# Fitting a Minibinder to a HIRAN Protein

A tryptophan, large and aromatic, sits on a strand at the binding site of the target, a HIRAN protein from Thioalkalivibrio. Facing it is a 79-residue minibinder with two helices. Nothing here is measured: all structures and binding effects are computed predictions.

Target sequence: MPNKTQQARPIPALRGYYAKRGRYSATATTEELLQTIPLAGFRHHDAPKLWNALKRGQALTLRRERLNPHDAKAVAIDWVDHHLGYLPRDRNGLAAELLDRDEPLVARILEKRDHADRHKQLELGLYRMRRACGV

Starting binder: MTEAERYRAIIADLENDLAEAASDYLMDKAGIEVWAKDGDGEPEDVARMYRKIDRDYEAEAEEVEGLIALVEEALAEVQ

Here is the predicted structure of the unmutated complex.
Amino acid sequence: MPNKTQQARPIPALRGYYAKRGRYSATATTEELLQTIPLAGFRHHDAPKLWNALKRGQALTLRRERLNPHDAKAVAIDWVDHHLGYLPRDRNGLAAELLDRDEPLVARILEKRDHADRHKQLELGLYRMRRACGV
Amino acid sequence: MTEAERYRAIIADLENDLAEAASDYLMDKAGIEVWAKDGDGEPEDVARMYRKIDRDYEAEAEEVEGLIALVEEALAEVQ
Repeated sequence: MPNKTQQARPIPALRGYYAKRGRYSATATTEELLQTIPLAGFRHHDAPKLWNALKRGQALTLRRERLNPHDAKAVAIDWVDHHLGYLPRDRNGLAAELLDRDEPLVARILEKRDHADRHKQLELGLYRMRRACGV
Repeated sequence: MTEAERYRAIIADLENDLAEAASDYLMDKAGIEVWAKDGDGEPEDVARMYRKIDRDYEAEAEEVEGLIALVEEALAEVQ
């Protein structure tokens, strides 16, 4: 008896690619802004050395530090392999929860602010990959 | 949606991923150049950073381009 539906050719590598990126659909999706948040501790790491190298739109990595003795929800922010600081401890809960679920997140620089007292600050957008609406 | 339309949508999605990867890579590369030029980056550290972003981008681009080729083969079978 002929099968009414001819399935699209399976492409296992494609399914693995999407799963690895936290996407559940074969269709395109956009980054979803979860939160805008200042980077904490930037001036104590590499702020003067890196200020001119960092630009608006630049992608930064979130790194979960589950074993941080000062904050069980600690989420570090890195540029390539340089530690830049942390998400503020009073606003890091959602990011920590999503990272603990292995949801891929990205941070992007939204603004570079040079405050009156020479305090250089990065404002970040935290994003996740949205599921495609419909299918 | 036909199988062909679905495959074309997947190809468009993968091409967008490749473009975003390239954009992020070029931005990192430009930032490393500024850091090296300002004298704050040691030559060894600068070289390590270039190697890391090159390797990461090359691996992603190879993966995505390979997937595009596989989907293009599947698209050709239904056209």

Every change is made in the binder, and each variant is compared with the working design, the best so far.

## 1. Met49Ser + Glu60Trp

Problem: What follows from shrinking one side chain on helix 2 and enlarging another?

Solution: The variant ranks worse. Met49 packs against target Trp79, Val80 and His82, whereas serine hydrogen-bonds to Asp81 and His82. Trp60 trades a salt bridge with target Arg21 for packing on Tyr17, Tyr24 and Ser25. Either loss could be responsible.

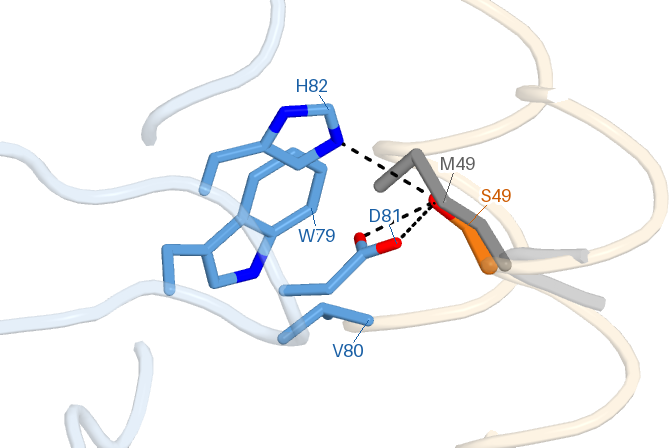
Met49Ser near target Trp79, Val80, Asp81 and His82, with the old side chain gray, the new one orange and target residues blue. Throughout, dashed lines are the polar contacts of just the one model drawn; a bond that most other predictions lack is treated as absent in the text.

## 2. Leu70Met

Problem: How does a more flexible hydrophobic residue fare on helix 2?

Solution: The ranking is about the same. Both side chains rest on target Ile11, so the swap seems to preserve the contact.

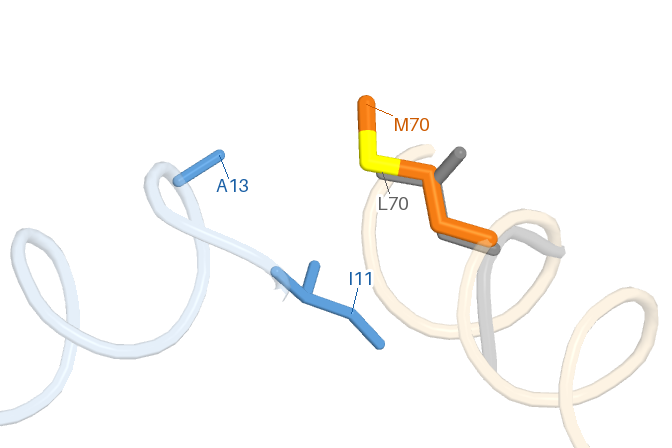
Leu70Met beside target Ile11 and Ala13.

## 3. Gly31Pro + Glu77Leu

Problem: What do proline in helix 1 and leucine late in helix 2 do?

Solution: This pair ranks far worse. Proline presses on target Ala53 and Trp79, which glycine only grazes, but may distort the helix. Leu77 gives up a salt bridge to target Arg9, and binder Asp24 loses its bridge to Arg108. The changes cannot be judged separately.

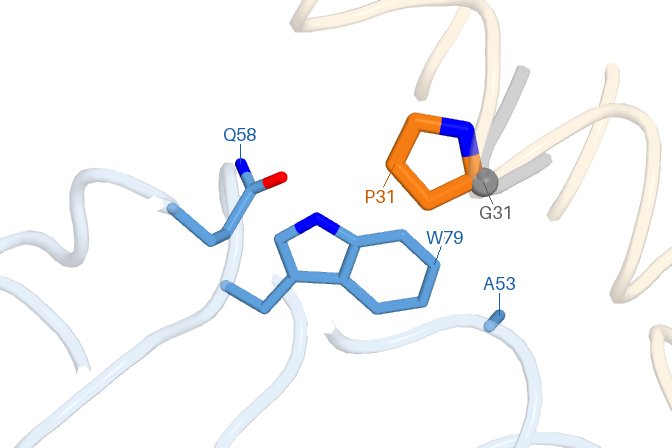
Gly31Pro near target Ala53, Gln58 and Trp79.

## 4. Ile53Val

Problem: What happens when this helix 2 residue loses a carbon?

Solution: It ranks about level. Valine still reaches target Val80, suggesting that the extra carbon contributes little.

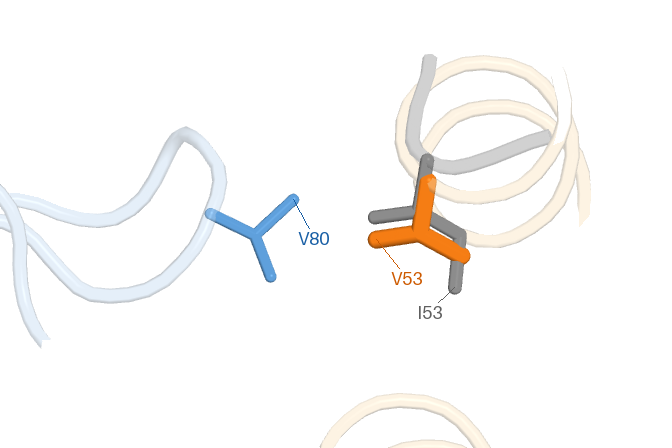
Ile53Val beside target Val80.

## 5. Gly31Thr

Problem: How does threonine compare with glycine in helix 1?

Solution: They rank alike. Threonine contacts target Ala53, Leu54 and Trp79 and hydrogen-bonds to Gln58. Meanwhile binder Val34 leaves target Asn52 and binder Met49 leaves His82, perhaps offsetting the gain.

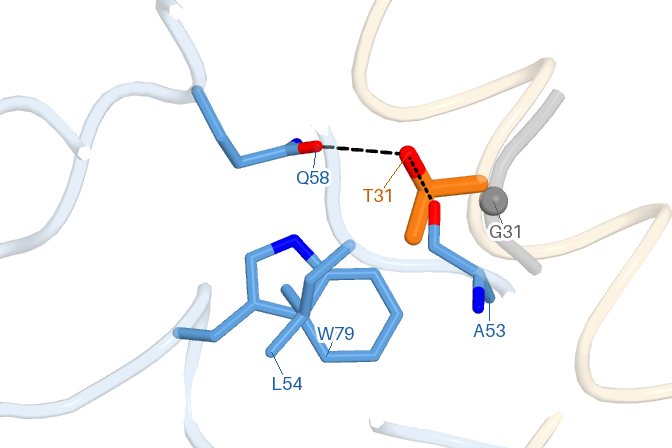
Gly31Thr among target Ala53, Leu54, Gln58 and Trp79.

## 6. Ala9Leu + Met27Leu

Problem: What comes of placing two leucines on helix 1?

Solution: The variant ranks better and becomes the working design. Leu9 brushes target Ala26, where alanine has no lasting contact. Leu27 keeps methionine's packing on target Gly57 and Gln58 and adds a backbone hydrogen bond to Gln58, while binder Ala30 meets target Lys55. A snugger fit is plausible, but neither leucine can be credited alone.

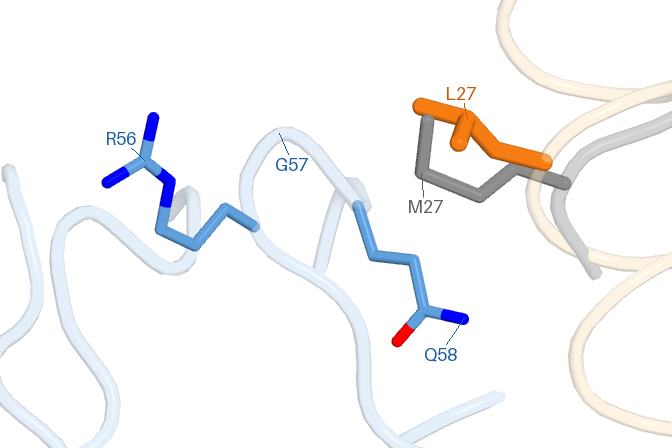
Met27Leu beside target Arg56, Gly57 and Gln58.

## 7. Tyr7Lys

Problem: What if lysine replaces a tyrosine early in helix 1?

Solution: The ranking hardly moves. Tyrosine hydrogen-bonds to the backbone of target Arg9, while lysine merely skims Ala8. That bond appears dispensable.

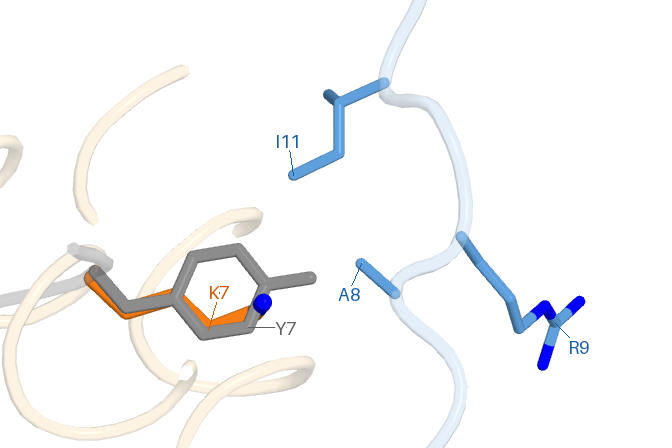
Tyr7Lys near target Ala8, Arg9 and Ile11.

## 8. Asp28Thr + Gln79Glu

Problem: What results from removing an acid on helix 1 and adding one at the binder's tail?

Solution: Together they rank worse. Asp28 hydrogen-bonds to target Trp79, whose ring NH suits a carboxylate, but threonine makes only glancing contact. The tail has no stable target contact either way, so the lost bond is the likelier cause.

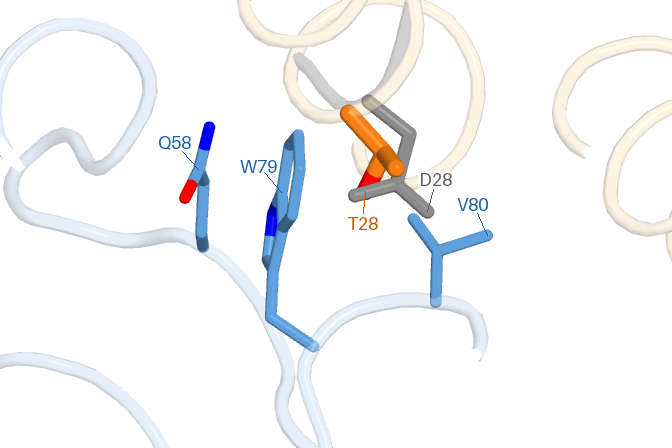
Asp28Thr near target Gln58, Trp79 and Val80.

## 9. Trp35Tyr

Problem: How does a smaller aromatic ring do on helix 1?

Solution: Tyrosine ranks better and joins the working design. Tryptophan lies against target Lys49 and Leu50, and tyrosine keeps only Leu50. The smaller ring may fit more easily, though the contacts do not explain the gain.

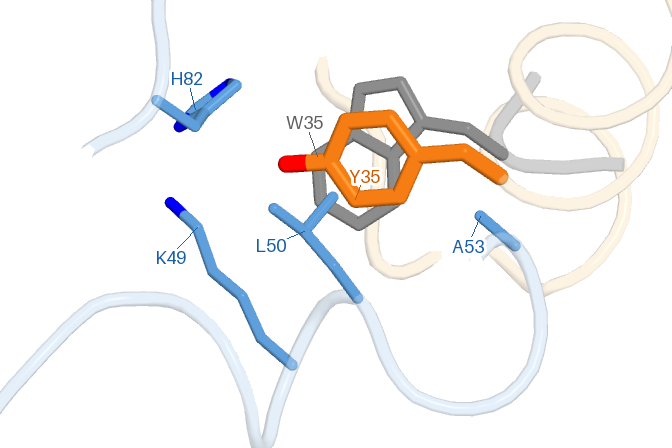
Trp35Tyr near target Lys49, Leu50, Ala53 and His82.

## 10. Ala30Tyr + Ala74Val

Problem: What happens when an alanine on each helix grows?

Solution: The result ranks far worse, and the complex cannot be modelled with confidence. Ala30 sits against target Lys55, and Ala74 lightly touches Arg9 and Ile11. Tyrosine may crowd the interface or branched valine may unsettle its helix, but both explanations are guesses.

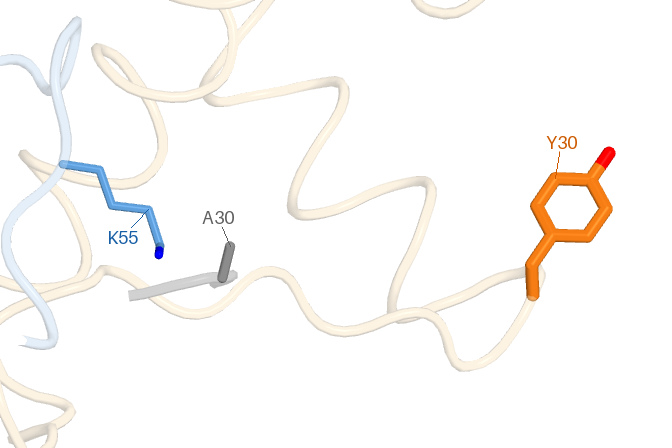
Ala30Tyr beside target Lys55, with the variant laid onto the earlier design's pose.

## 11. Glu3Ala + Leu70Glu

Problem: What is the effect of taking a glutamate off helix 1 and putting one on helix 2?

Solution: The variant ranks about even. Ala3 retains contact with target Ala8 and adds a backbone hydrogen bond to Gln6. Glu70 still leans on target Ile11, presumably through its nonpolar stem.

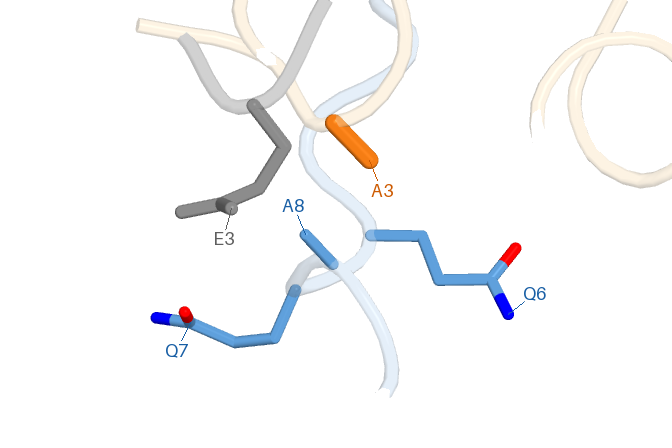
Glu3Ala near target Gln6, Gln7 and Ala8.

## 12. Lys52Asp

Problem: What does reversing a charge on helix 2 do?

Solution: Aspartate ranks far worse. Lysine lies along target Val80 and Asp81, while the shorter aspartate loses that packing and puts negative charge beside Asp81. Repulsion and lost contact probably both contribute.

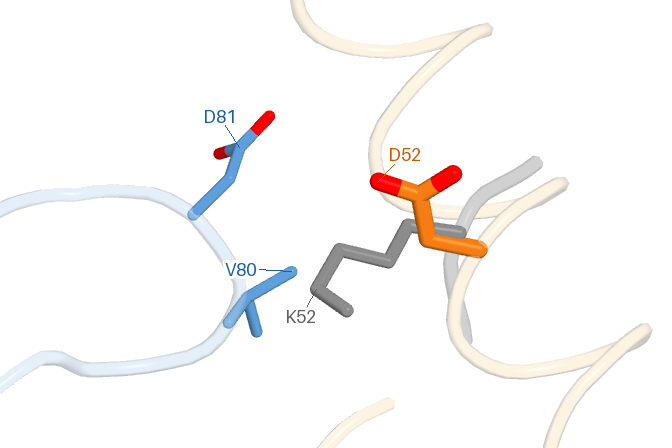
Lys52Asp beside target Val80 and Asp81.

## 13. Val34Arg + Glu63Tyr

Problem: How do arginine on helix 1 and tyrosine on helix 2 fare together?

Solution: They rank much like the working design. Val34 contacts target Asn52 and Ala53. Arginine hydrogen-bonds to the Ala53 backbone and Gln58, but approaches the positive Lys55. Tyr63 stays on target Tyr17 and forfeits the salt bridge to Lys20. Gains and losses may cancel.

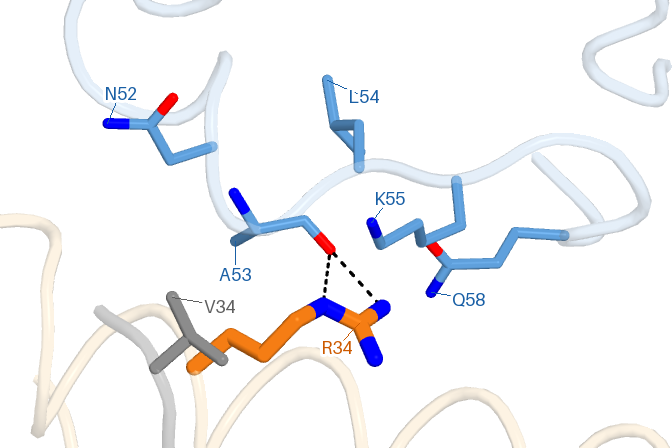
Val34Arg near target Asn52, Ala53, Lys55 and Gln58.

## 14. Glu72Arg

Problem: What about a charge reversal farther along helix 2?

Solution: The ranking is essentially unchanged. Neither residue has a persistent target contact, which probably explains the tolerance.

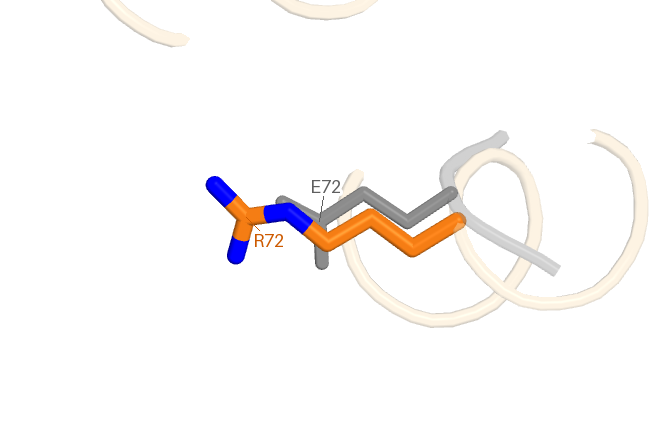
Glu72Arg, with no target residue close enough to draw.

## 15. Asn16Arg

Problem: What comes of a longer, charged side chain midway along helix 1?

Solution: It ranks about the same. Asparagine has no regular target partner, and arginine only brushes the target's Ala26, Thr27 and Ala28, apparently too lightly to matter.

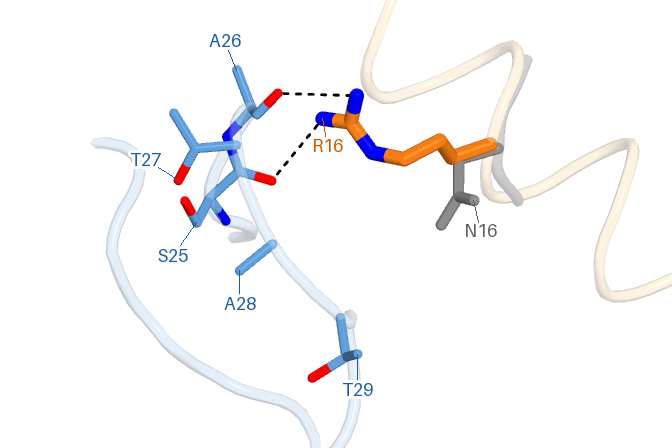
Asn16Arg near target Ala26, Thr27 and Ala28.

## 16. Ala30Glu + Asp38Asn

Problem: What if helix 1 gains one acid and loses another?

Solution: Neither design clearly outranks the other. Glu30 loosens alanine's contact with target Lys55 and forms no salt bridge, despite the opposite charges. Asn38 drops aspartate's hydrogen bond to target Asn52. Neither contact seems essential.

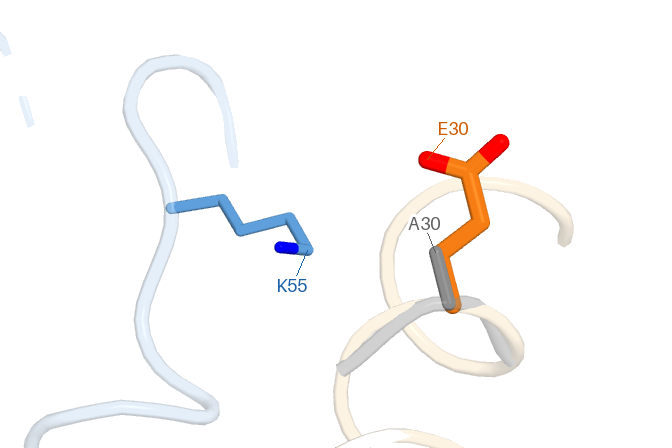
Ala30Glu beside target Lys55.

## 17. Gln79Glu

Problem: What does the tail change do alone?

Solution: It leaves the ranking about level, again without a settled target contact. This strengthens the case against Asp28Thr in variant 8, although that variant predates Trp35Tyr.

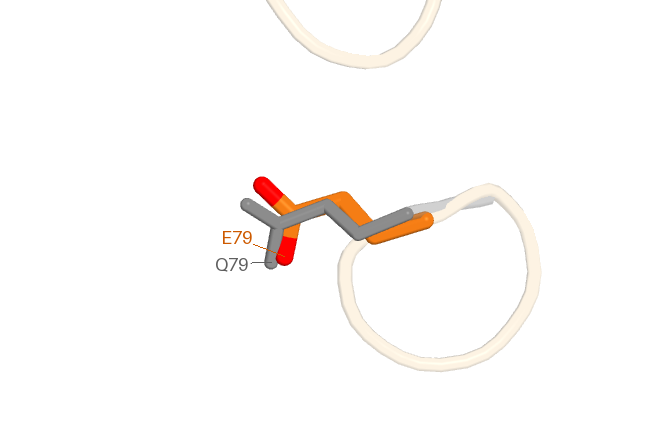
Gln79Glu, with no target residue within drawing range.

## 18. Glu3Ala

Problem: How does this helix 1 change perform by itself?

Solution: It ranks on a par with the working design. Alanine keeps target Ala8, adds Gln6 and Gln7, and hydrogen-bonds backbone to backbone with Gln6. Binder Glu73 loses its salt bridge to target Arg9, possibly balancing these gains.

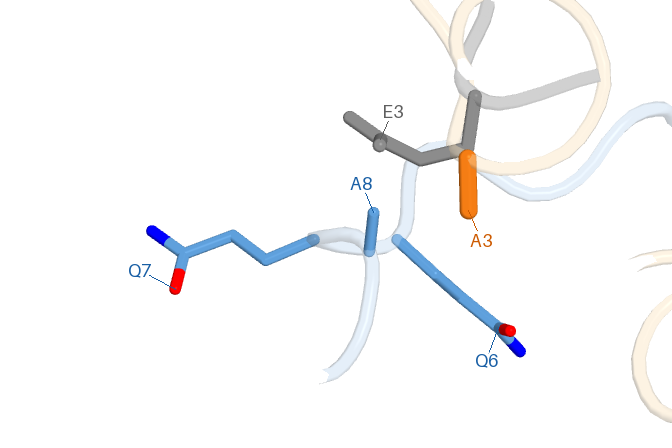
Glu3Ala alongside target Gln6, Gln7 and Ala8.

## What does this target want from a binder?

The best design is variant 9, carrying Ala9Leu + Met27Leu + Trp35Tyr. It ranks better than the start and has a confidently predicted interface.

Final binder: MTEAERYRLIIADLENDLAEAASDYLLDKAGIEVYAKDGDGEPEDVARMYRKIDRDYEAEAEEVEGLIALVEEALAEVQ

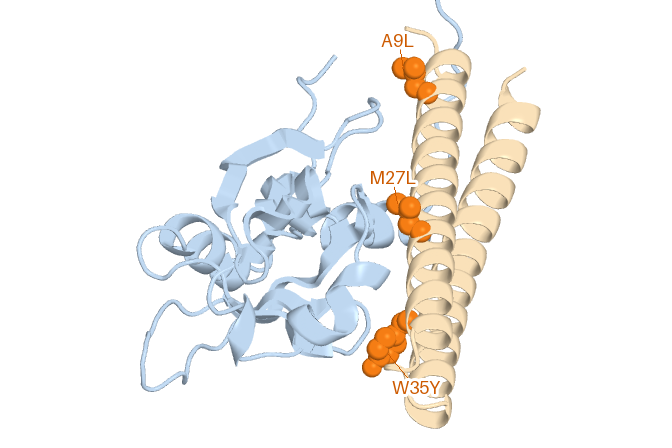
The final complex, with the target pale blue, the binder pale orange and side chains that differ from the start as orange spheres.

Around target Trp79, Val80 and Asp81, the predictions favor a hydrogen-bond acceptor at binder position 28, a long, positive side chain at 52 and, less certainly, methionine at 49. Isoleucine or valine serves at 53. Nearby, they prefer tyrosine to tryptophan at 35, against target Leu50, and favor leucines at 9 and 27 as a pair.

The modelled interface also rests on binder Ile10, Leu14, Val64 and Leu67 covering target Leu14 and Tyr17, and Ile32 against Trp79. Binder acids at 13, 17, 24, 60 and 77 pair with target arginines, and binder Arg48 pairs with Asp81. None of these positions is tested alone.

Above all, the predictions argue against aspartate at 52, next to target Asp81. They also disfavor Gly31Pro + Glu77Leu and Ala30Tyr + Ala74Val, and to a lesser degree Met49Ser + Glu60Trp and probably Asp28Thr. Binder positions 3, 7, 16, 70, 72 and 79 tolerate the changes tried, and extra contacts alone do not ensure stronger predicted binding.